# A helical minibinder against a cupin domain-containing protein

The binder covers a surface of β-strands and loops on its target, a cupin domain-containing protein. Aromatic and aliphatic side chains run across this patch, with histidines and acidic residues alongside.

Target sequence: MKKINEQDLIKKLKAEGFKDVGVYPILPQDFGEHTHEEHTIHIILTGKLIVTDKKGTQKLNPGDRVEFPAGTTHRARGGAKKGSMIIGVKK

Starting binder, 90 residues: NKARIRRRRIRRLFERLSREKLTKEETVELLRKSFRKWFDPKDKDDKQALDAILEMVDDAEKAKSEKEFKRLVRRVEIFAMANFGMEKDD

Structure prediction before any mutation:
């Protein structure tokens, strides 16, 4: 079983051209609908992120990743408990 | 529509911070004042958000270099825009 290594993932994302890469909490609440103004990547470390867009609902668990091109609109919420994720930004 | 106004205010705050040469102390005070104004501590979700934001601002205040301070302020921006720069449906 491979551990999720936060620092290795951060290094890989930086090498892929993502900037401002860091770890953020996933609050256990509904964040509502929003539009990403920048291209972002999210990698779940703990907990869950539930994303809904016009294609449907994705439940993202630790190790899962999702990218949102700039201009993408979706709804997001956290799971029942506080989690964490990596976010990186690309132009 | 209230969430849209908050999103616009958050975006404009960070646009202002990127444009103006504020001291560390002025930046921290503006961040605290702004988010305390926009988030209702009596609302369960808003309180969770405000607590998380203020903790990140506290971390930024403790930064020992200007480079680290700017990085930590950018962290606040990313978190706020990803989580609270959005429209909520009631």
């Amino acid at each position: 079983m491979k551990k999720i290594n936060e620092q290795d993932l951060i290094k890989k994302l930086k090498a892929e051209g993502f900037k401002d890469v860091g770890v953020y909490p996933i609050l256990p609440q509904d964040f509502g609908e929003h539009t990403h103004e920048e291209h972002t990547i999210h990698i779940i470390l703990t907990g869950k992120l539930i994303v809904t867009d016009k294609k449907g609902t994705q439940k993202l668990n630790p190790g899962d990743r999702v990218e949102f091109p700039a201009g993408t609109t979706h709804r997001a919420r956290g799971g029942a408990k506080k989690g964490s994720m990596i976010i990186g930004v690309k132009k | 529509n209230k969430a849209r106004i908050r999103r616009r205010r958050i975006r404009r705050l960070f646009e202002r911070l990127s444009r103006e040469k504020l001291t560390k102390e002025e930046t921290v005070e503006l961040l605290r004042k702004s988010f305390r104004k926009w988030f209702d501590p009596k609302d369960k979700d808003d309180k969770q958000a405000l607590d998380a934001i203020l903790e990140m601002v506290d971390d930024a205040e403790k930064a020992k270099s200007e480079k680290e301070f700017k990085r930590l302020v950018r962290r606040v921006e990313i978190f706020a825009m990803a989580n609270f720069g959005m429209e909520k449906d009631d």

The binder's fourth helix supplies much of the starting interface, joined by the first and third helices and the terminal loop. All structures and binding effects here come from computation, not measurement. Each candidate is built on and compared with the parent, the best design so far, and every replacement is in the binder.

## R75Y/I78V

In the fourth helix, R75 hydrogen-bonds to the backbone of target V23 and lies against Y24, while I78 touches target D20, Y24, I87 and V89. The R75Y/I78V variant is predicted to have reduced affinity, and the parent stays. Y75 keeps its predecessor's contacts, but V78 no longer reaches D20 or V89. The shorter side chain may underfill the site, though the two replacements are not separated.

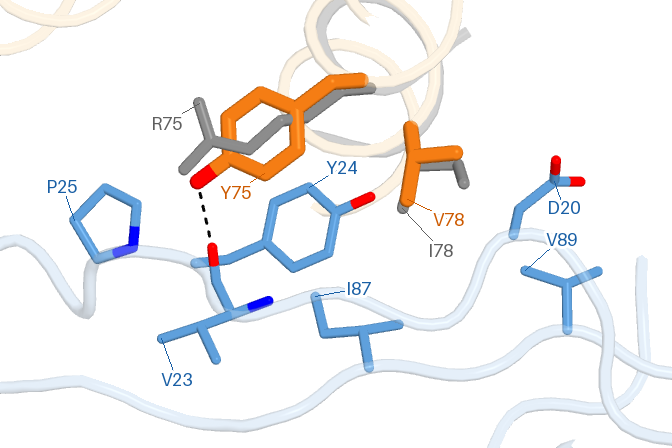
R75Y/I78V near target V23, Y24, I87 and V89, with old side chains gray, new ones orange and target residues blue. Only one of the repeated predictions is pictured each time, with dashes for its possible hydrogen bonds; the text counts only contacts that most of the models share.

## R74H/K88F

R74, in the fourth helix, forms salt bridges with target D20 and E38; K88, in the terminal loop, has no lasting partner. With R74H/K88F installed, the design is expected to be a far inferior binder and is dropped. H74 hydrogen-bonds to D20 but forms neither salt bridge, and binder I78 loses D20. F88 finds target T35 and T73, apparently too little to offset the lost charge pairing.

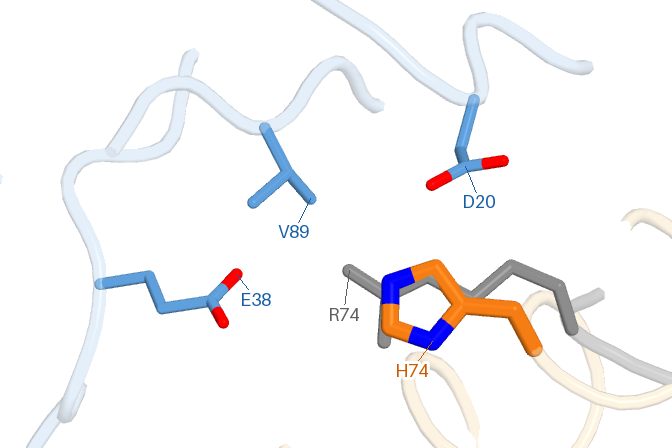
R74H with target D20, E38 and V89.

## R7K/R74M/A82K

R7, in the first helix, hydrogen-bonds to the backbone of target T35. R74 pairs with target D20 and E38, and A82, in the fourth helix, grazes target H34 and I87. Together, these replacements give a severely compromised predicted affinity, so none is kept. The modelled complex is too uncertain for contacts to be read. Methionine cannot form salt bridges, and lysine may crowd position 82, but both explanations are conjecture.

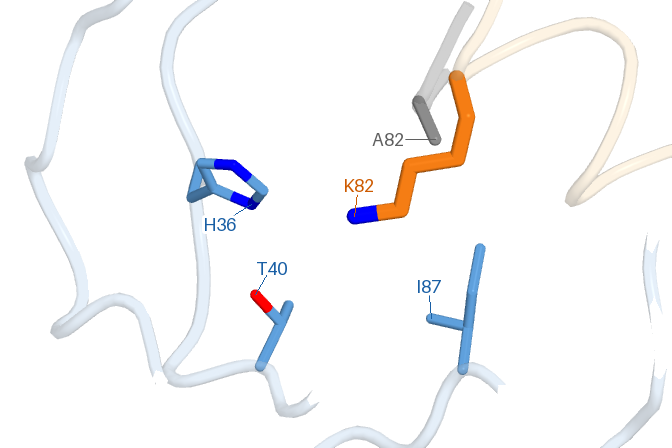
A82K with target H36, T40 and I87.

## F79T

The ring of F79, in the fourth helix, rests against target Y24, P25 and L27. If F79T is made, the binder is predicted to bind much worse, and phenylalanine stays. T79 reaches only P25. A small polar side chain probably leaves much of this hydrophobic patch uncovered, and here the cost belongs to a single replacement.

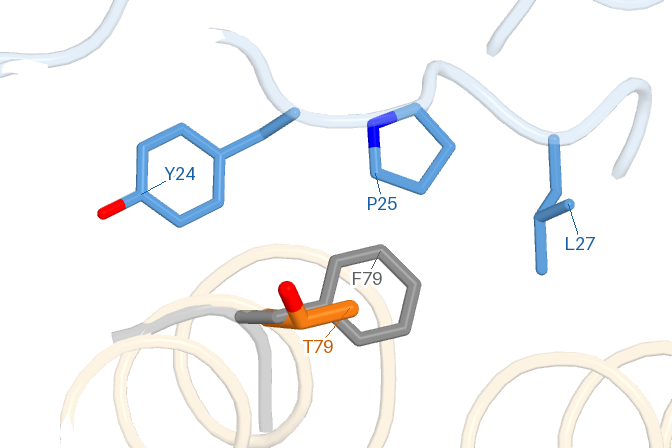
F79T with target Y24, P25 and L27.

## R7E/A49S/I78L

R7 bonds to the target's T35 backbone, A49 in the third helix brushes target L27 and Q29, and I78 touches target D20, Y24, I87 and V89. With all three replaced, computed affinity falls, and the parent is unchanged. E7 loses contact, and L78 keeps only D20. S49 gains a hydrogen bond to Q29 while binder D45 loses its backbone bond to that residue. Leucine's different branching may fit less well than isoleucine's, although the loss at position 7 could matter too.

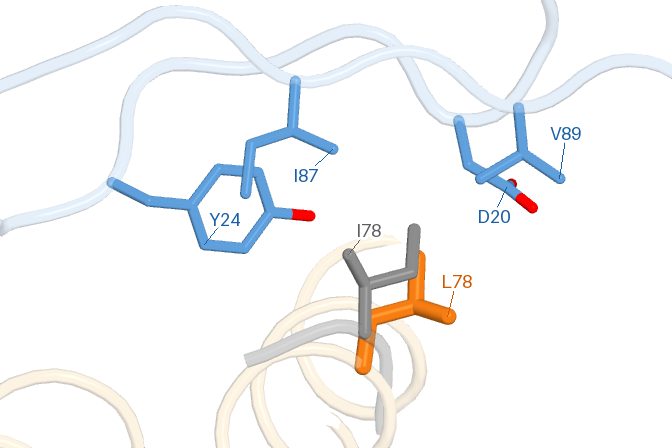
I78L with target D20, Y24, I87 and V89.

## R7D/I78Q

This candidate also replaces R7, the partner of the target's T35 backbone, and I78, which sits among target D20, Y24, I87 and V89. The variant shows a large drop in predicted affinity and is set aside. D7 makes no persistent contact, and Q78 meets only Y24, with a hydrogen bond. Binder Q48 also loses its bond to target Q29, and binder M86 leaves target H34. A polar amide seems a poor match for I87 and V89, but it may not be the only cause.

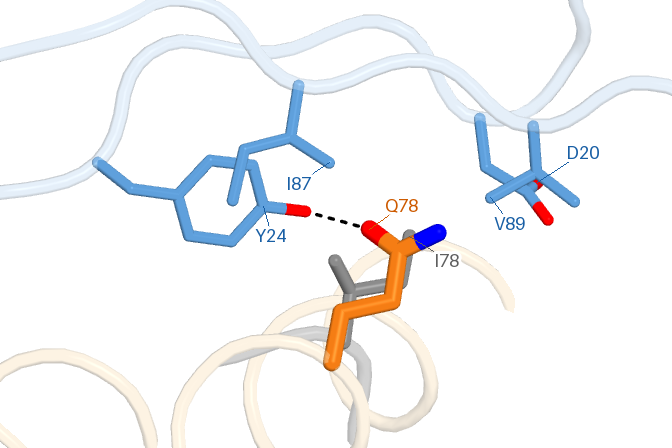
I78Q with target D20, Y24, I87 and V89.

## R75N/K88R

R75 engages the target's V23 backbone and Y24, while K88 is free of the target. With R75N/K88R installed, the model gives an inferior binder, which is not kept. N75 bonds to Y24 instead of V23, and binder M56 shifts from target P25 to Y24. R88 lies near a like charge. The lost backbone bond and repulsion are both plausible costs.

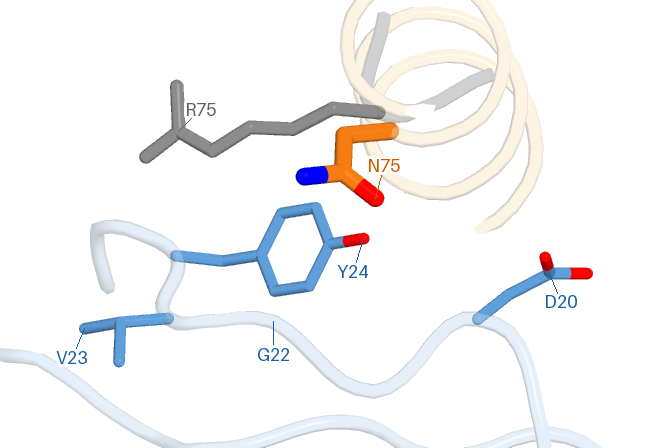
R75N with target D20, G22, V23 and Y24.

## F84Y

F84, at the end of the fourth helix, touches target L27. Introduced into the binder, F84Y gives an improved predicted affinity, and this candidate becomes the parent. Y84 lies against target Q29 and F31 and hydrogen-bonds to Q29. Binder R7 gains a bond to the target's E33 backbone, while binder R11 loses its salt bridge to target E37. Tyrosine probably suits this spot because it offers a ring to F31 and a polar group to Q29.

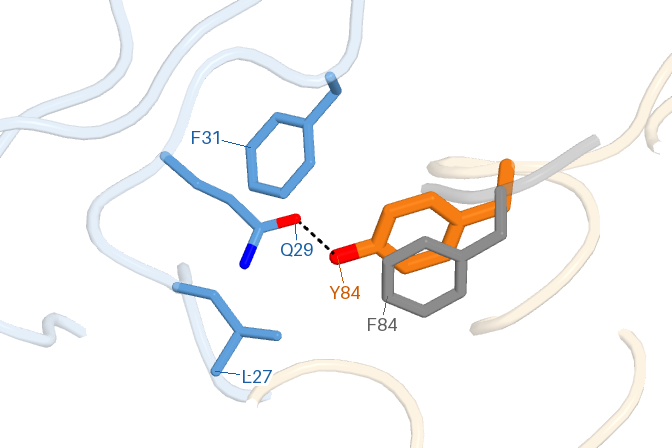
F84Y with target L27, Q29 and F31.

## R74K

R74 bridges target D20 and E38. If R74K is made, the binder is expected to bind worse, so arginine is retained. K74 still touches D20 but forms neither salt bridge. Positive charge alone is evidently insufficient: arginine's longer reach and broad guanidinium group likely let it engage both carboxylates.

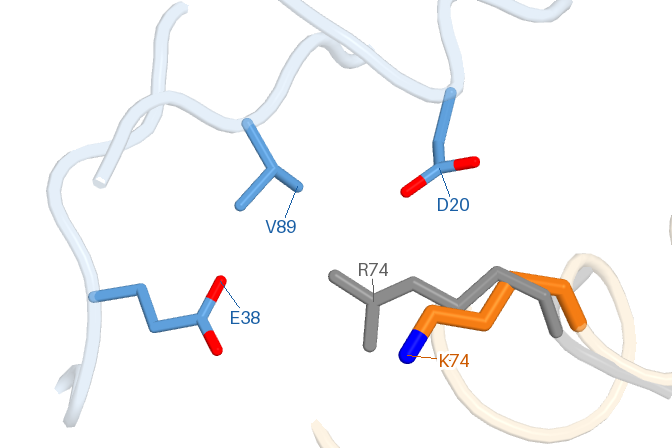
R74K with target D20, E38 and V89.

## Q48L/A80N/A82V

Q48, in the third helix, touches target P28 and hydrogen-bonds to Q29. In the fourth helix, A80 has no regular partner, and A82 now makes a backbone hydrogen bond to target H34. With Q48L/A80N/A82V, predicted affinity rises, and all three are carried forward.

V82 keeps the backbone bond and adds contact with target H36, H42 and I87. L48 keeps P28 without the Q29 bond, and N80 stays off the interface. Binder R11 regains target E37 and binder M81 meets target E38, while binder I78 loses I87. Valine filling space that alanine left empty is a likely contribution, but no candidate tests it alone.

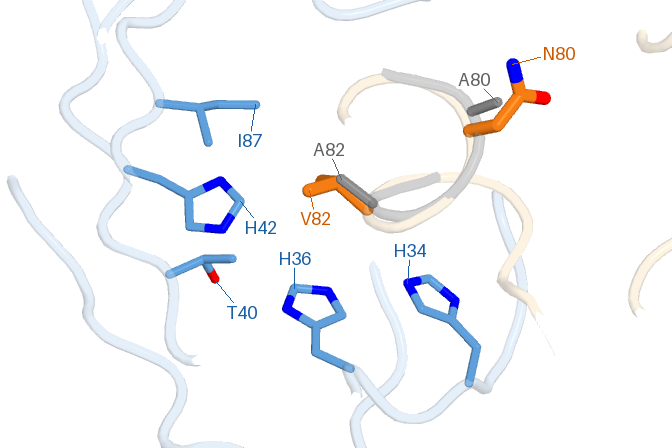
A82V and A80N with target H34, H36, T40, H42 and I87.

## R74K/R75I

These adjacent arginines hold target D20 and E38 from position 74, and the V23 backbone and Y24 from position 75. The double replacement is predicted to reduce affinity sharply and is discarded. K74 again lacks the salt bridges, and I75 touches Y24 but has no side-chain donor for V23. Target H36 passes from binder V82 to M81. The drop exceeds that of R74K alone, suggesting an added cost at position 75, though the parents differ.

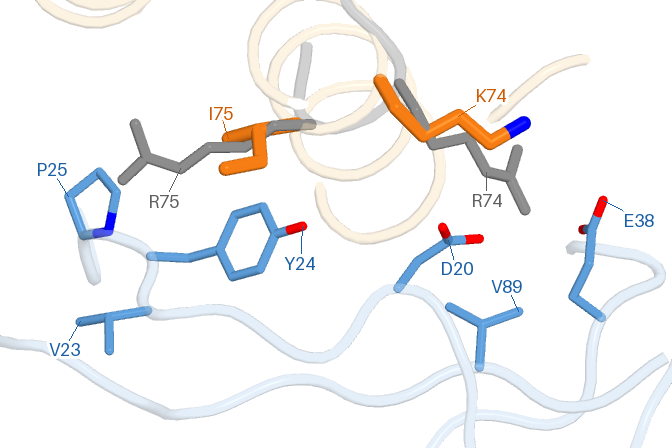
R74K/R75I with target D20, V23, Y24 and E38.

## N83K/Y84H

N83, in the fourth helix, touches target F31, and Y84 engages target Q29 and F31. With N83K/Y84H installed, the design is expected to be an inferior binder, and the parent stands. K83 stretches along L27, Q29 and F31 and bonds to Q29, but H84 only grazes target H34. The bridge from binder R11 to target E37 also goes. Lysine's new contacts apparently do not make up for these losses.

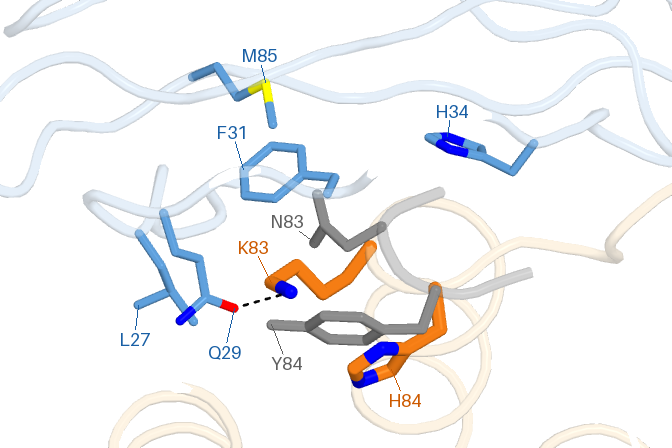
N83K/Y84H with target L27, Q29, F31 and H34.

## S34E

S34 lies in the second helix without sustained target contact. S34E leaves the computed affinity essentially conserved and is not adopted. E34 likewise finds no partner, consistent with a charge added away from the interface.

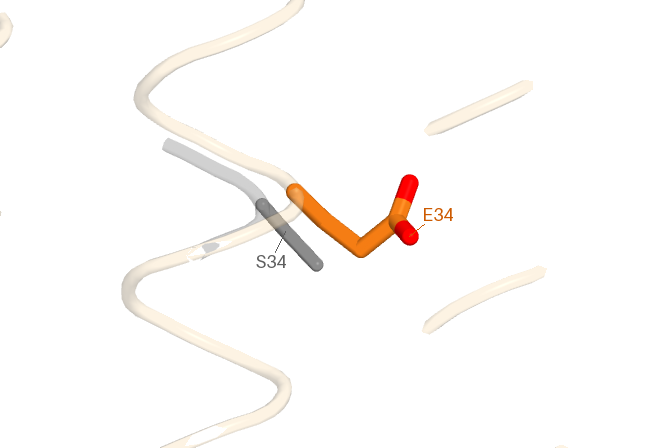
S34E, with no target residue close enough to be drawn.

## F79L/Y84F

F79 covers target Y24, P25 and L27, while Y84 bonds to target Q29 and rests on F31. If both replacements are made, the binder is predicted to bind worse, so both are declined. L79 misses L27. F84 cannot make the Q29 bond and only skims Q29, F31 and H34, and binder R11 loses target E37. The result fits the earlier single replacements, which favor the ring at 79 and the hydroxyl at 84.

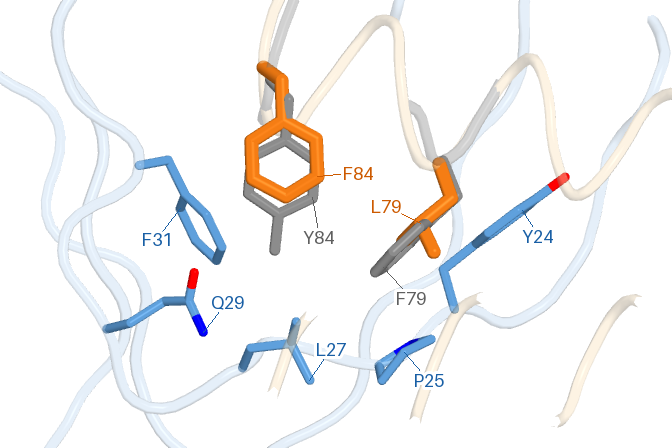
F79L/Y84F with target Y24, P25, L27, Q29 and F31.

## F79Y/N83L/Y84E

F79 contacts target Y24, P25 and L27; N83 and Y84 share target F31, with Y84 also bonding to Q29. With this trio replaced, modelled affinity falls, and the parent remains. Y79 retains only Y24, L83 adds target M85, and E84 keeps the Q29 bond but loses F31. Binder K88 pairs with target E37 in place of R11, binder R74 loses its bridge to E38, and binder D45 loses its backbone bond to Q29. Poorer coverage by the aromatic positions may contribute, but too much shifts to single out a cause.

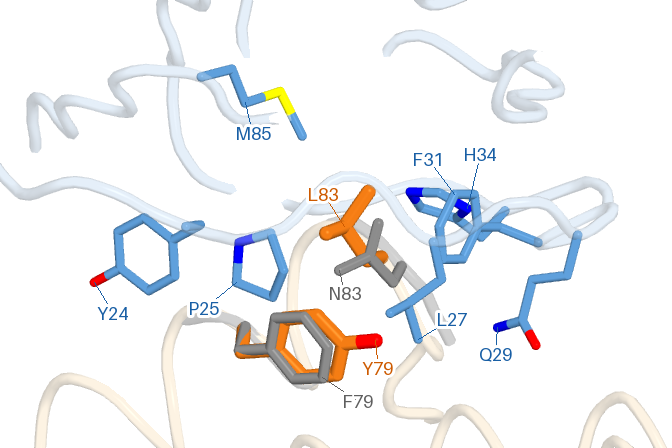
F79Y and N83L with target Y24, P25, L27, F31 and M85.

## I10L/W38L

Neither I10 in the first helix nor W38 in the second has a stable contact with the target. The I10L/W38L variant is predicted to have enhanced affinity and becomes the parent. Neither leucine engages the target, so the contacts do not explain the gain. An effect on the binder's own helix packing is possible.

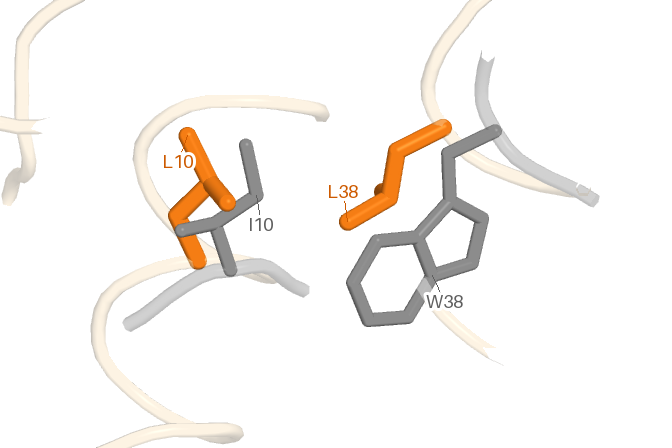
I10L/W38L, with no target residue near enough to be drawn.

## D45E/L48Y

In the third helix, D45 touches target Q29 and makes a backbone hydrogen bond to it, while L48 rests on target P28. With D45E/L48Y installed, the prediction is for an inferior binder, and neither replacement is kept. E45 and Y48 preserve the same contacts, leaving the decline unexplained.

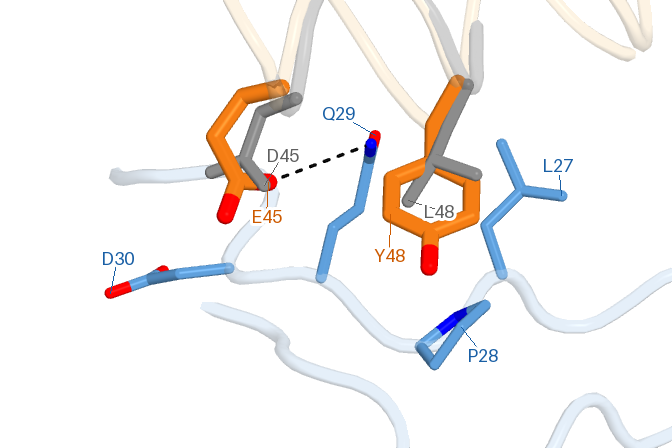
D45E/L48Y with target L27, P28, Q29 and D30.

## D45N

D45 meets target Q29 through close contact and a backbone hydrogen bond. Introduced alone, D45N leaves predicted affinity about where it was, so the parent is retained. N45 keeps the backbone bond, though its close contact with Q29 lapses, as does that of binder L48 with target P28. The negative charge appears dispensable here.

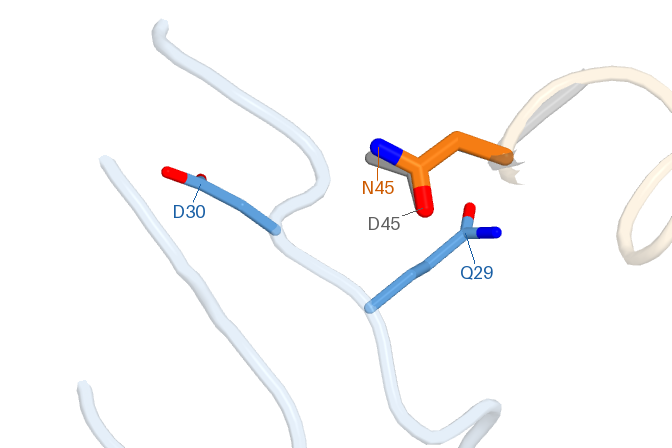
D45N with target Q29 and D30.

## The final design

The best design carries I10L, W38L, Q48L, A80N, A82V and F84Y. It is predicted to bind far better than the starting design, with a confidently modelled interface.

Final sequence: NKARIRRRRLRRLFERLSREKLTKEETVELLRKSFRKLFDPKDKDDKLALDAILEMVDDAEKAKSEKEFKRLVRRVEIFNMVNYGMEKDD

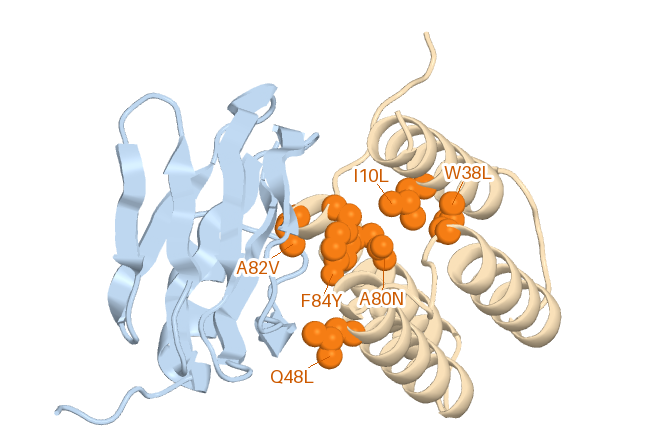
The whole final complex, with the target pale blue, the binder pale orange and side chains that differ from the start as orange spheres.

## What this target wants

The predictions favor an interface carried by the binder's fourth helix. Single replacements support arginine at 74 between target D20 and E38, phenylalanine at 79 over target Y24, P25 and L27, and tyrosine at 84 against target Q29 and F31.

Combined replacements suggest, less firmly, arginine at 75 for the target's V23 backbone and Y24, isoleucine at 78 against target Y24 and V89, and valine at 82 among target H36, H42 and I87. The third helix supports these from the target's P28–Q29 loop, where leucine serves at 48 and either aspartate or asparagine at 45.

The predictions argue against trading R74 even for lysine, shrinking F79, putting a polar residue at 78, or giving up the ring or hydroxyl of Y84. A new contact often fails to repay the loss of an established one, and positions away from the interface can still shift predicted affinity.